# Minibinder swaps against a DUF2007 domain-containing protein

The target was a DUF2007 domain-containing protein from a Chloroflexota bacterium.

Target sequence: MPGWQPLYVFYDAAVATLAQSFLEAYGIPVFLRQEGVARAMGLYMGPLAHATLLVPEDRWHDAVDLMVQFLRGYDAPVGTWADRD

Starting binder: SPARAIEIFQKTVERMAATYGEDSVASLYEALDELVEMYDAGKSEDEIMEAVPKAFQKAHRVLNRLIAEQKAREKKQGNHN

Predicted complex (target, then binder):
Amino acid sequence: MPGWQPLYVFYDAAVATLAQSFLEAYGIPVFLRQEGVARAMGLYMGPLAHATLLVPEDRWHDAVDLMVQFLRGYDAPVGTWADRD
Amino acid sequence: SPARAIEIFQKTVERMAATYGEDSVASLYEALDELVEMYDAGKSEDEIMEAVPKAFQKAHRVLNRLIAEQKAREKKQGNHN
């Protein structure tokens, strides 16, 4: 909402909740917004539920540094950085 | 606070166990026990909060492995289709 900025969009809800817990353990408030996936017939059959991780804008820079550290634990992409606009 | 950080880690491990099975996260329960032992022994807040990131790094490695194993099983099934 006001003062919260999207940080990262995860392809996997399990990874998203681990990232949320990681940031919260370092004292960064987190809101995890699961993207609703409207099923079109046959086109969106995948089970992936994208999850957007949001942080307070005044903690955003610290959260980026922590997220970079978190992402180094994965060999393949688990999501994408959110748009800063 | 140390107690809150340990609680967050415990809930994290429980969610992973629910998804991947208790045996898959045995090493994370060991890490949780270590944090609880530090807390019960009266270790300082600073000592416990220094150990929490290490526990989460272990959770990183376990989750990465479990995701890779799941993808490998899916590839095996997909090869017959």
């Amino acid at each position: 909402m006001p003062g919260w900025q999207p940080l990262y969009v995860f392809y996997d809800a399990a990874v998203a909740t681990l990232a949320q817990s990681f940031l919260e353990a370092y004292g960064i408030p987190v809101f995890l917004r699961q993207e609703g996936v409207a099923r079109a017939m046959g086109l969106y059959m995948g089970p992936l539920a994208h999850a957007t991780l949001l942080v307070p804008e005044d903690r955003w820079h610290d959260a980026v540094d922590l997220m970079v550290q978190f992402l180094r634990g994965y060999d393949a992409p688990v999501g994408t950085w959110a748009d800063r606009d | 606070s140390p107690a809150r950080a340990i609680e967050i880690f415990q809930k994290t491990v429980e969610r992973m166990a629910a998804t991947y099975g208790e045996d898959s996260v045995a090493s994370l329960y060991e890490a949780l026990d270590e944090l609880v032992e530090m807390y019960d022994a009266g270790k300082s807040e600073d000592e416990i909060m220094e150990a929490v990131p290490k526990a989460f790094q272990k959770a990183h490695r376990v989750l990465n492995r479990l995701i890779a194993e799941q993808k490998a099983r899916e590839k095996k099934q997909g090869n017959h289709n």

All structures and binding effects described here were predicted by computation, not measured in experiments.

## N64->K

N64->K, in binder helix 3, was predicted to be tolerated. Lysine still lay against target Y74 but traded asparagine's hydrogen bond to the target's G73 backbone for a salt bridge with D75, apparently an even exchange. The starting binder remained the working design.

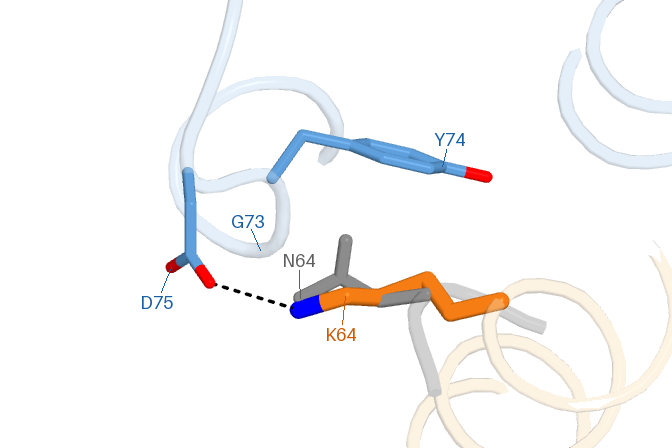
N64->K, with the old side chain gray, the new one orange and target G73, Y74 and D75 blue. Only one of the repeated predictions is pictured each time, with dashes for its possible hydrogen bonds; the description keeps to bonds found in a majority of the models.

## F56->L

Predicted binding was about the same with F56->L in helix 3. Phenylalanine had covered target L18, S21, F22 and A25; leucine reached only S21. The binder shifted, taking its P53 off target Y26, while its R4, R15 and Y20 engaged target E24, A14 and D12, respectively. These contacts may have compensated for the missing ring. The swap was not kept.

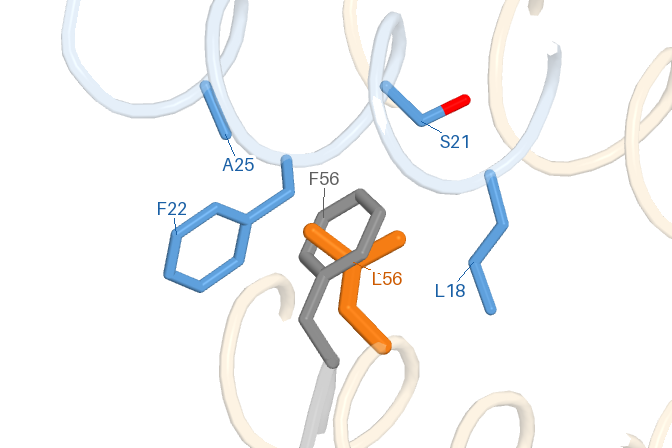
F56->L beside target L18, S21, F22 and A25.

## Y20->M and F56->R

Pairing Y20->M in helix 1 with F56->R made predicted binding weaker, and both were dropped. The mutant could not be placed reliably on the target. Binder Y20 had only grazed target A14, so a charge in the largely nonpolar site of F56 seemed the likelier cause, though neither swap was tested alone.

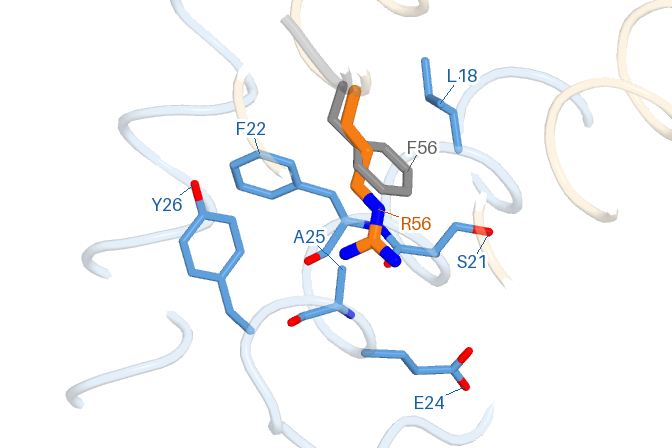
F56->R laid onto the earlier design's pose, with target L18, S21, F22, E24, A25 and Y26.

## T12->H and N64->V

Together, T12->H in helix 1 and N64->V gave a large predicted gain, and this mutant became the working design. Histidine preserved threonine's hydrogen bond and packing with target S21 while extending to T17 and L18. Valine gave up the bond to the target's G73 backbone but kept a nonpolar surface against Y74.

Binder H60 also left target L18 and formed a hydrogen bond to the F70 backbone. Broader packing by H12 may have helped, but neither swap could be credited separately.

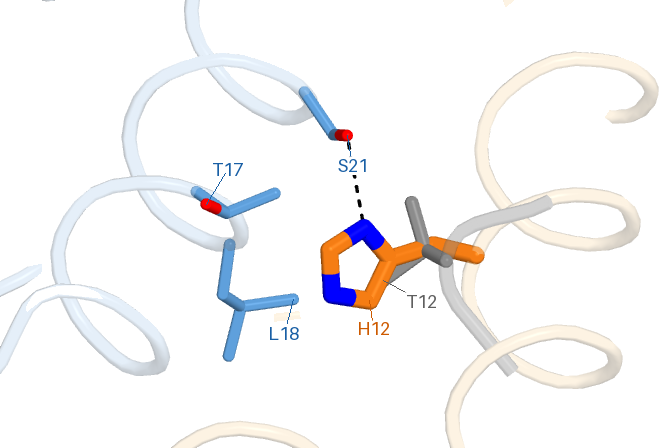
T12->H with target T17, L18 and S21.

## A59->V

A59->V in helix 3 was predicted to be highly damaging and was discarded. Both side chains touched target L18, but binder Q57 and H60 lost their hydrogen bonds to the target backbone at Q69 and F70. In this design, the added bulk may have nudged those polar groups out of alignment.

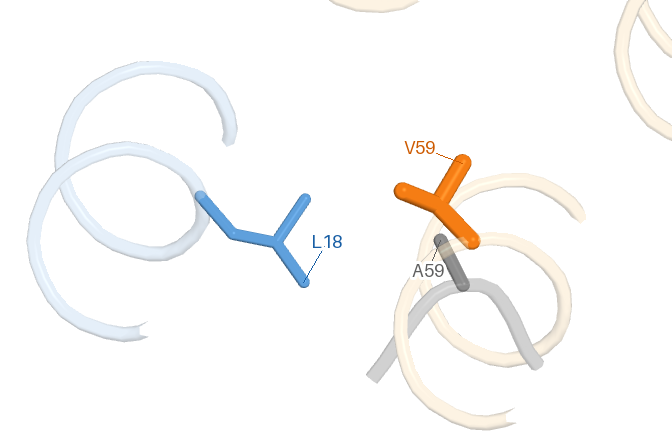
A59->V next to target L18.

## L63->N

A large predicted loss followed L63->N in helix 3, so leucine stayed. It had rested on target A14, V15 and L18, whereas the mutant had no dependable binding arrangement. A polar amide probably suited this hydrophobic patch poorly, since those side chains offer no hydrogen-bond partners.

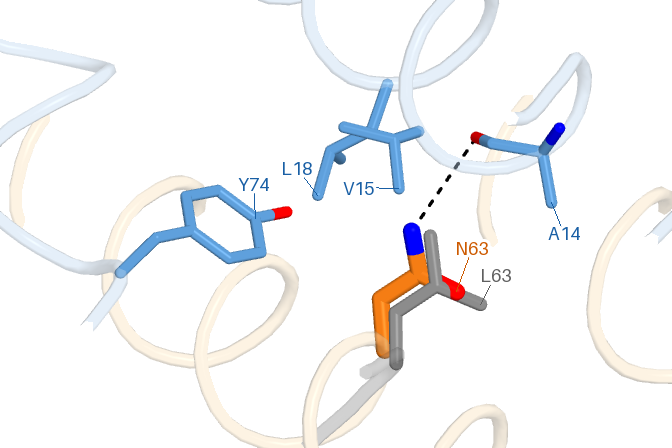
L63->N among target A14, V15, L18 and Y74.

## Q57->S and L63->Y

With Q57->S and L63->Y, both in helix 3, predicted binding was much weaker, and neither was retained. The mutant's placement was uncertain. Serine may have been too short to reach the target's Q69 backbone as glutamine had, or tyrosine too large for leucine's place on target A14, V15 and L18.

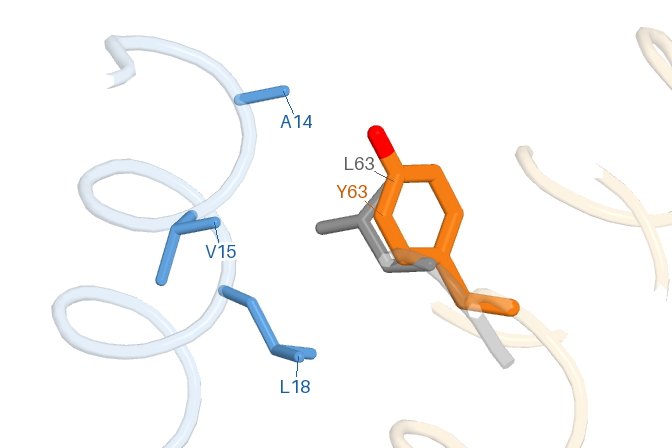
L63->Y facing target A14, V15 and L18.

## A5->V

The helix 1 swap A5->V brought a large predicted loss and was set aside. Alanine's methyl group had sat against target A25, and no reliable complex emerged with valine. The helices may have approached too closely there to admit a branched side chain.

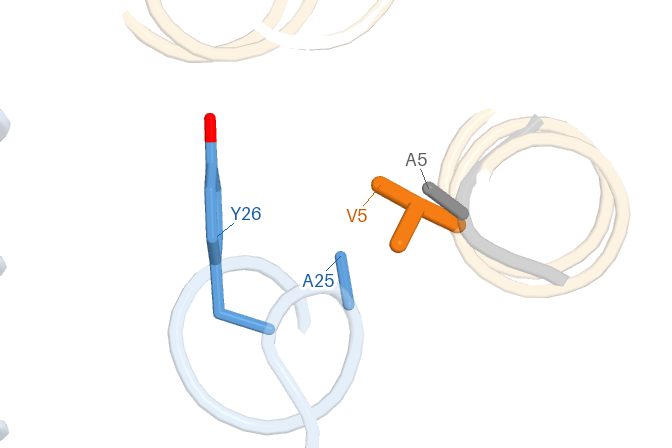
A5->V overlaid on the earlier design's pose, near target A25 and Y26.

## F56->W and I67->L

The helix 3 pair F56->W and I67->L was predicted to be very damaging, leaving the working design unchanged. The mutant's contacts could not be assigned with confidence. Tryptophan may have overfilled the space among target L18, S21, F22 and A25. Binder I67 had only skimmed target D12, A14 and V15, but its replacement could also have contributed.

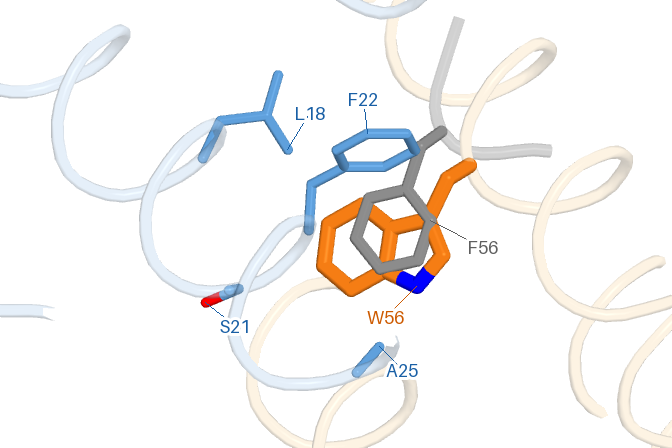
F56->W amid target L18, S21, F22 and A25.

## P53->M

Predicted binding became much stronger with P53->M in helix 3, which joined the working design. Methionine maintained proline's contacts with target F22 and Y26 and reached Q69 as well. Its backbone also formed a hydrogen bond to target Y26, although binder V52 lost touch with that ring. The longer, flexible side chain probably fitted the aromatic patch better, and removing proline may have relaxed the helix.

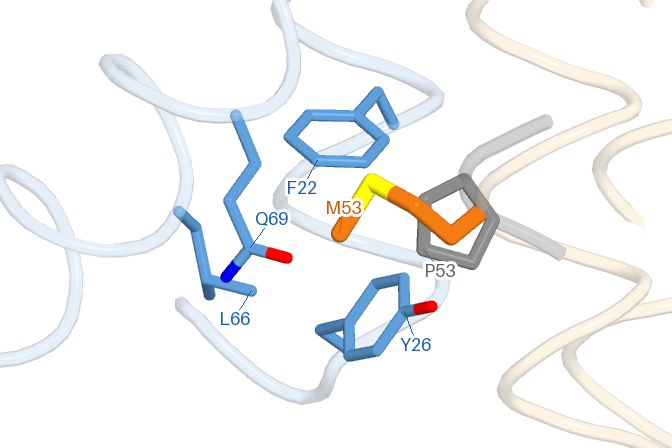
P53->M with target F22, Y26, L66 and Q69.

## H60->L

H60->L in helix 3 was predicted to be advantageous and was carried forward. Leucine stayed against target F70 and Y74, giving up histidine's contact with L71 and its hydrogen bond to the F70 backbone. Meanwhile, binder F56 and Q57 settled onto target F70, and Q57 also met target G73. Closer nonpolar packing plausibly outweighed the lost bond.

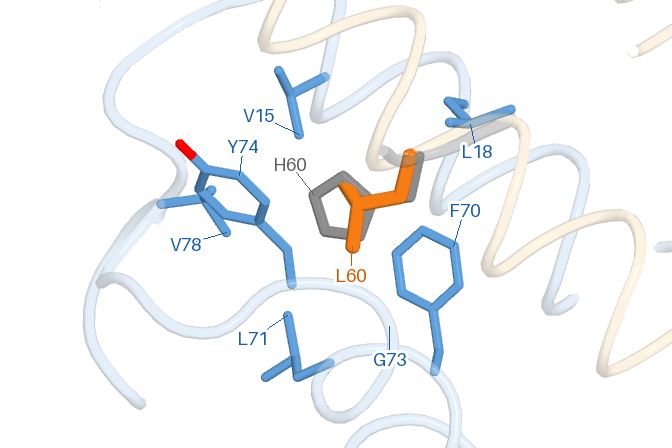
H60->L and surrounding target residues, including F70, L71, G73 and Y74.

## Q57->H

Q57->H left predicted binding essentially unchanged and was not adopted. Histidine reproduced glutamine's hydrogen bond to the target's Q69 backbone and its packing against F70 and G73. Nearby changes seemed to cancel: binder L60 gained target L18 and G73, while binder F56 and R61 stopped packing against target F70 and G73, respectively.

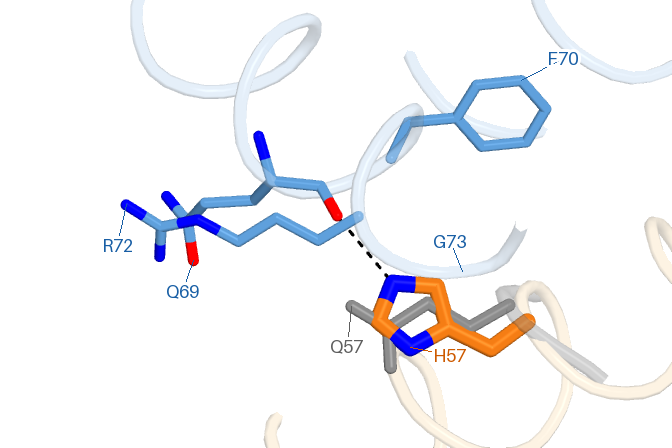
Q57->H alongside target Q69, F70, R72 and G73.

## F56->Q

F56->Q produced a large predicted loss, so phenylalanine remained. Glutamine held on to target F22 and F70 but lost L18, S21 and A25, and the backbone of binder M53 no longer bonded to target Y26. Since leucine had been tolerated in the starting design, polarity seemed a likelier problem than loss of the ring alone.

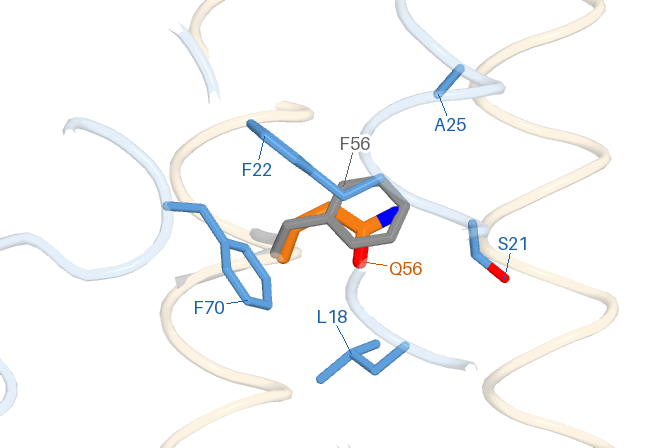
F56->Q with target L18, S21, F22, A25 and F70.

## A5->S

The A5->S swap was predicted to be tolerated, but was not kept. Serine stayed against target A25 and added a hydrogen bond to its backbone, without evident benefit. Set beside the valine mutant, this suggested that small size mattered more here than polarity.

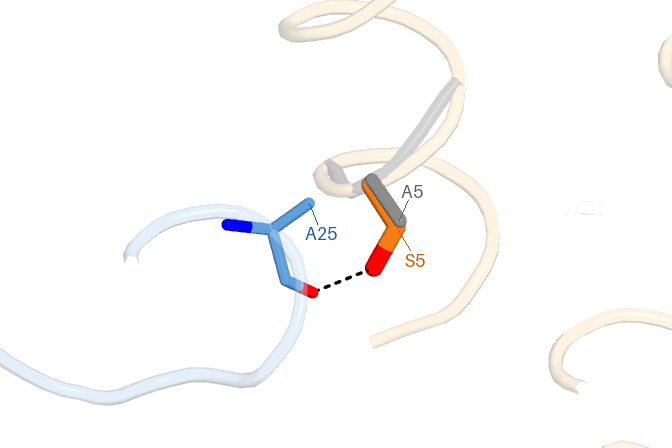
A5->S beside target A25.

## A59->V with M53 and L60 in place

Repeated on the updated working design, A59->V made little difference to predicted binding, and alanine stayed. Valine again touched target L18, while binder V52 and L60 picked up target Y26 and L18, respectively. The earlier large loss may have depended on disturbing the hydrogen bond of binder H60, now absent, although position 53 had also changed in between.

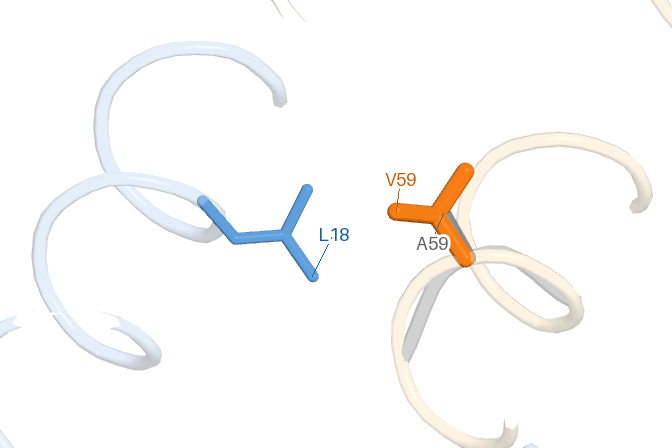
A59->V shown with target L18.

## R15->K

R15->K in helix 1 was predicted to be neutral and was not taken up. Arginine had only brushed target T17, and lysine made no lasting contact. Exchanging positive side chains at the rim probably left the main interface undisturbed.

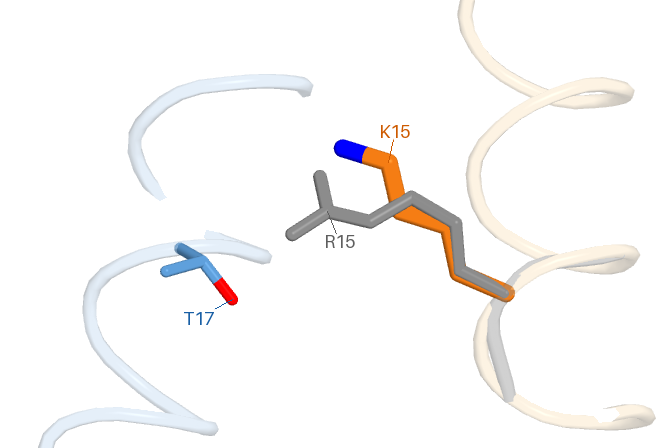
R15->K and target T17.

## T12->H, P53->M, H60->L and N64->V combined

The best design carried these four swaps, and its predicted binding was much stronger than the starting binder's, with a confidently modelled interface.

Final binder: SPARAIEIFQKHVERMAATYGEDSVASLYEALDELVEMYDAGKSEDEIMEAVMKAFQKALRVLVRLIAEQKAREKKQGNHN

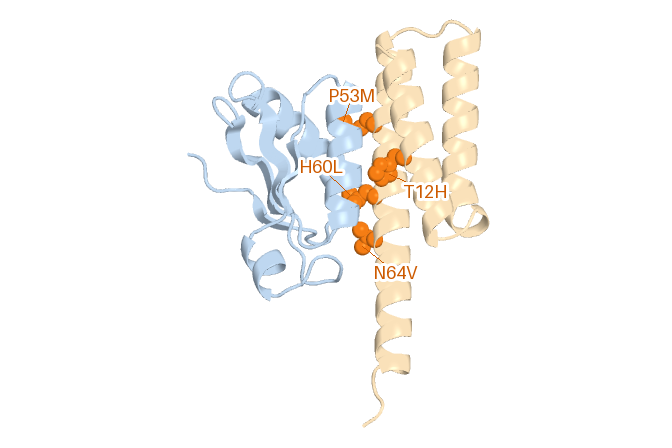
The final complex, with the target pale blue, the binder pale orange and the swapped side chains as orange spheres.

The predictions favored a hydrophobic face along binder helix 3: M53 on target F22 and Y26, F56 among target L18, F22 and F70, L60 on target F70 and Y74, and L63 on target A14, V15 and L18. Binder H12, bonded to target S21, and V64, against target Y74, were favored as a pair. At binder position 57, either glutamine or histidine supplied a hydrogen bond to the target backbone.

The predictions also favored a small residue, alanine or serine, at binder position 5, and alanine was the safer choice at 59, where the effect of valine depended on the surrounding sequence. They argued against valine at 5 and polar side chains at 56 or 63. Larger aromatics at those last two positions also looked risky, though that evidence came only from double mutants.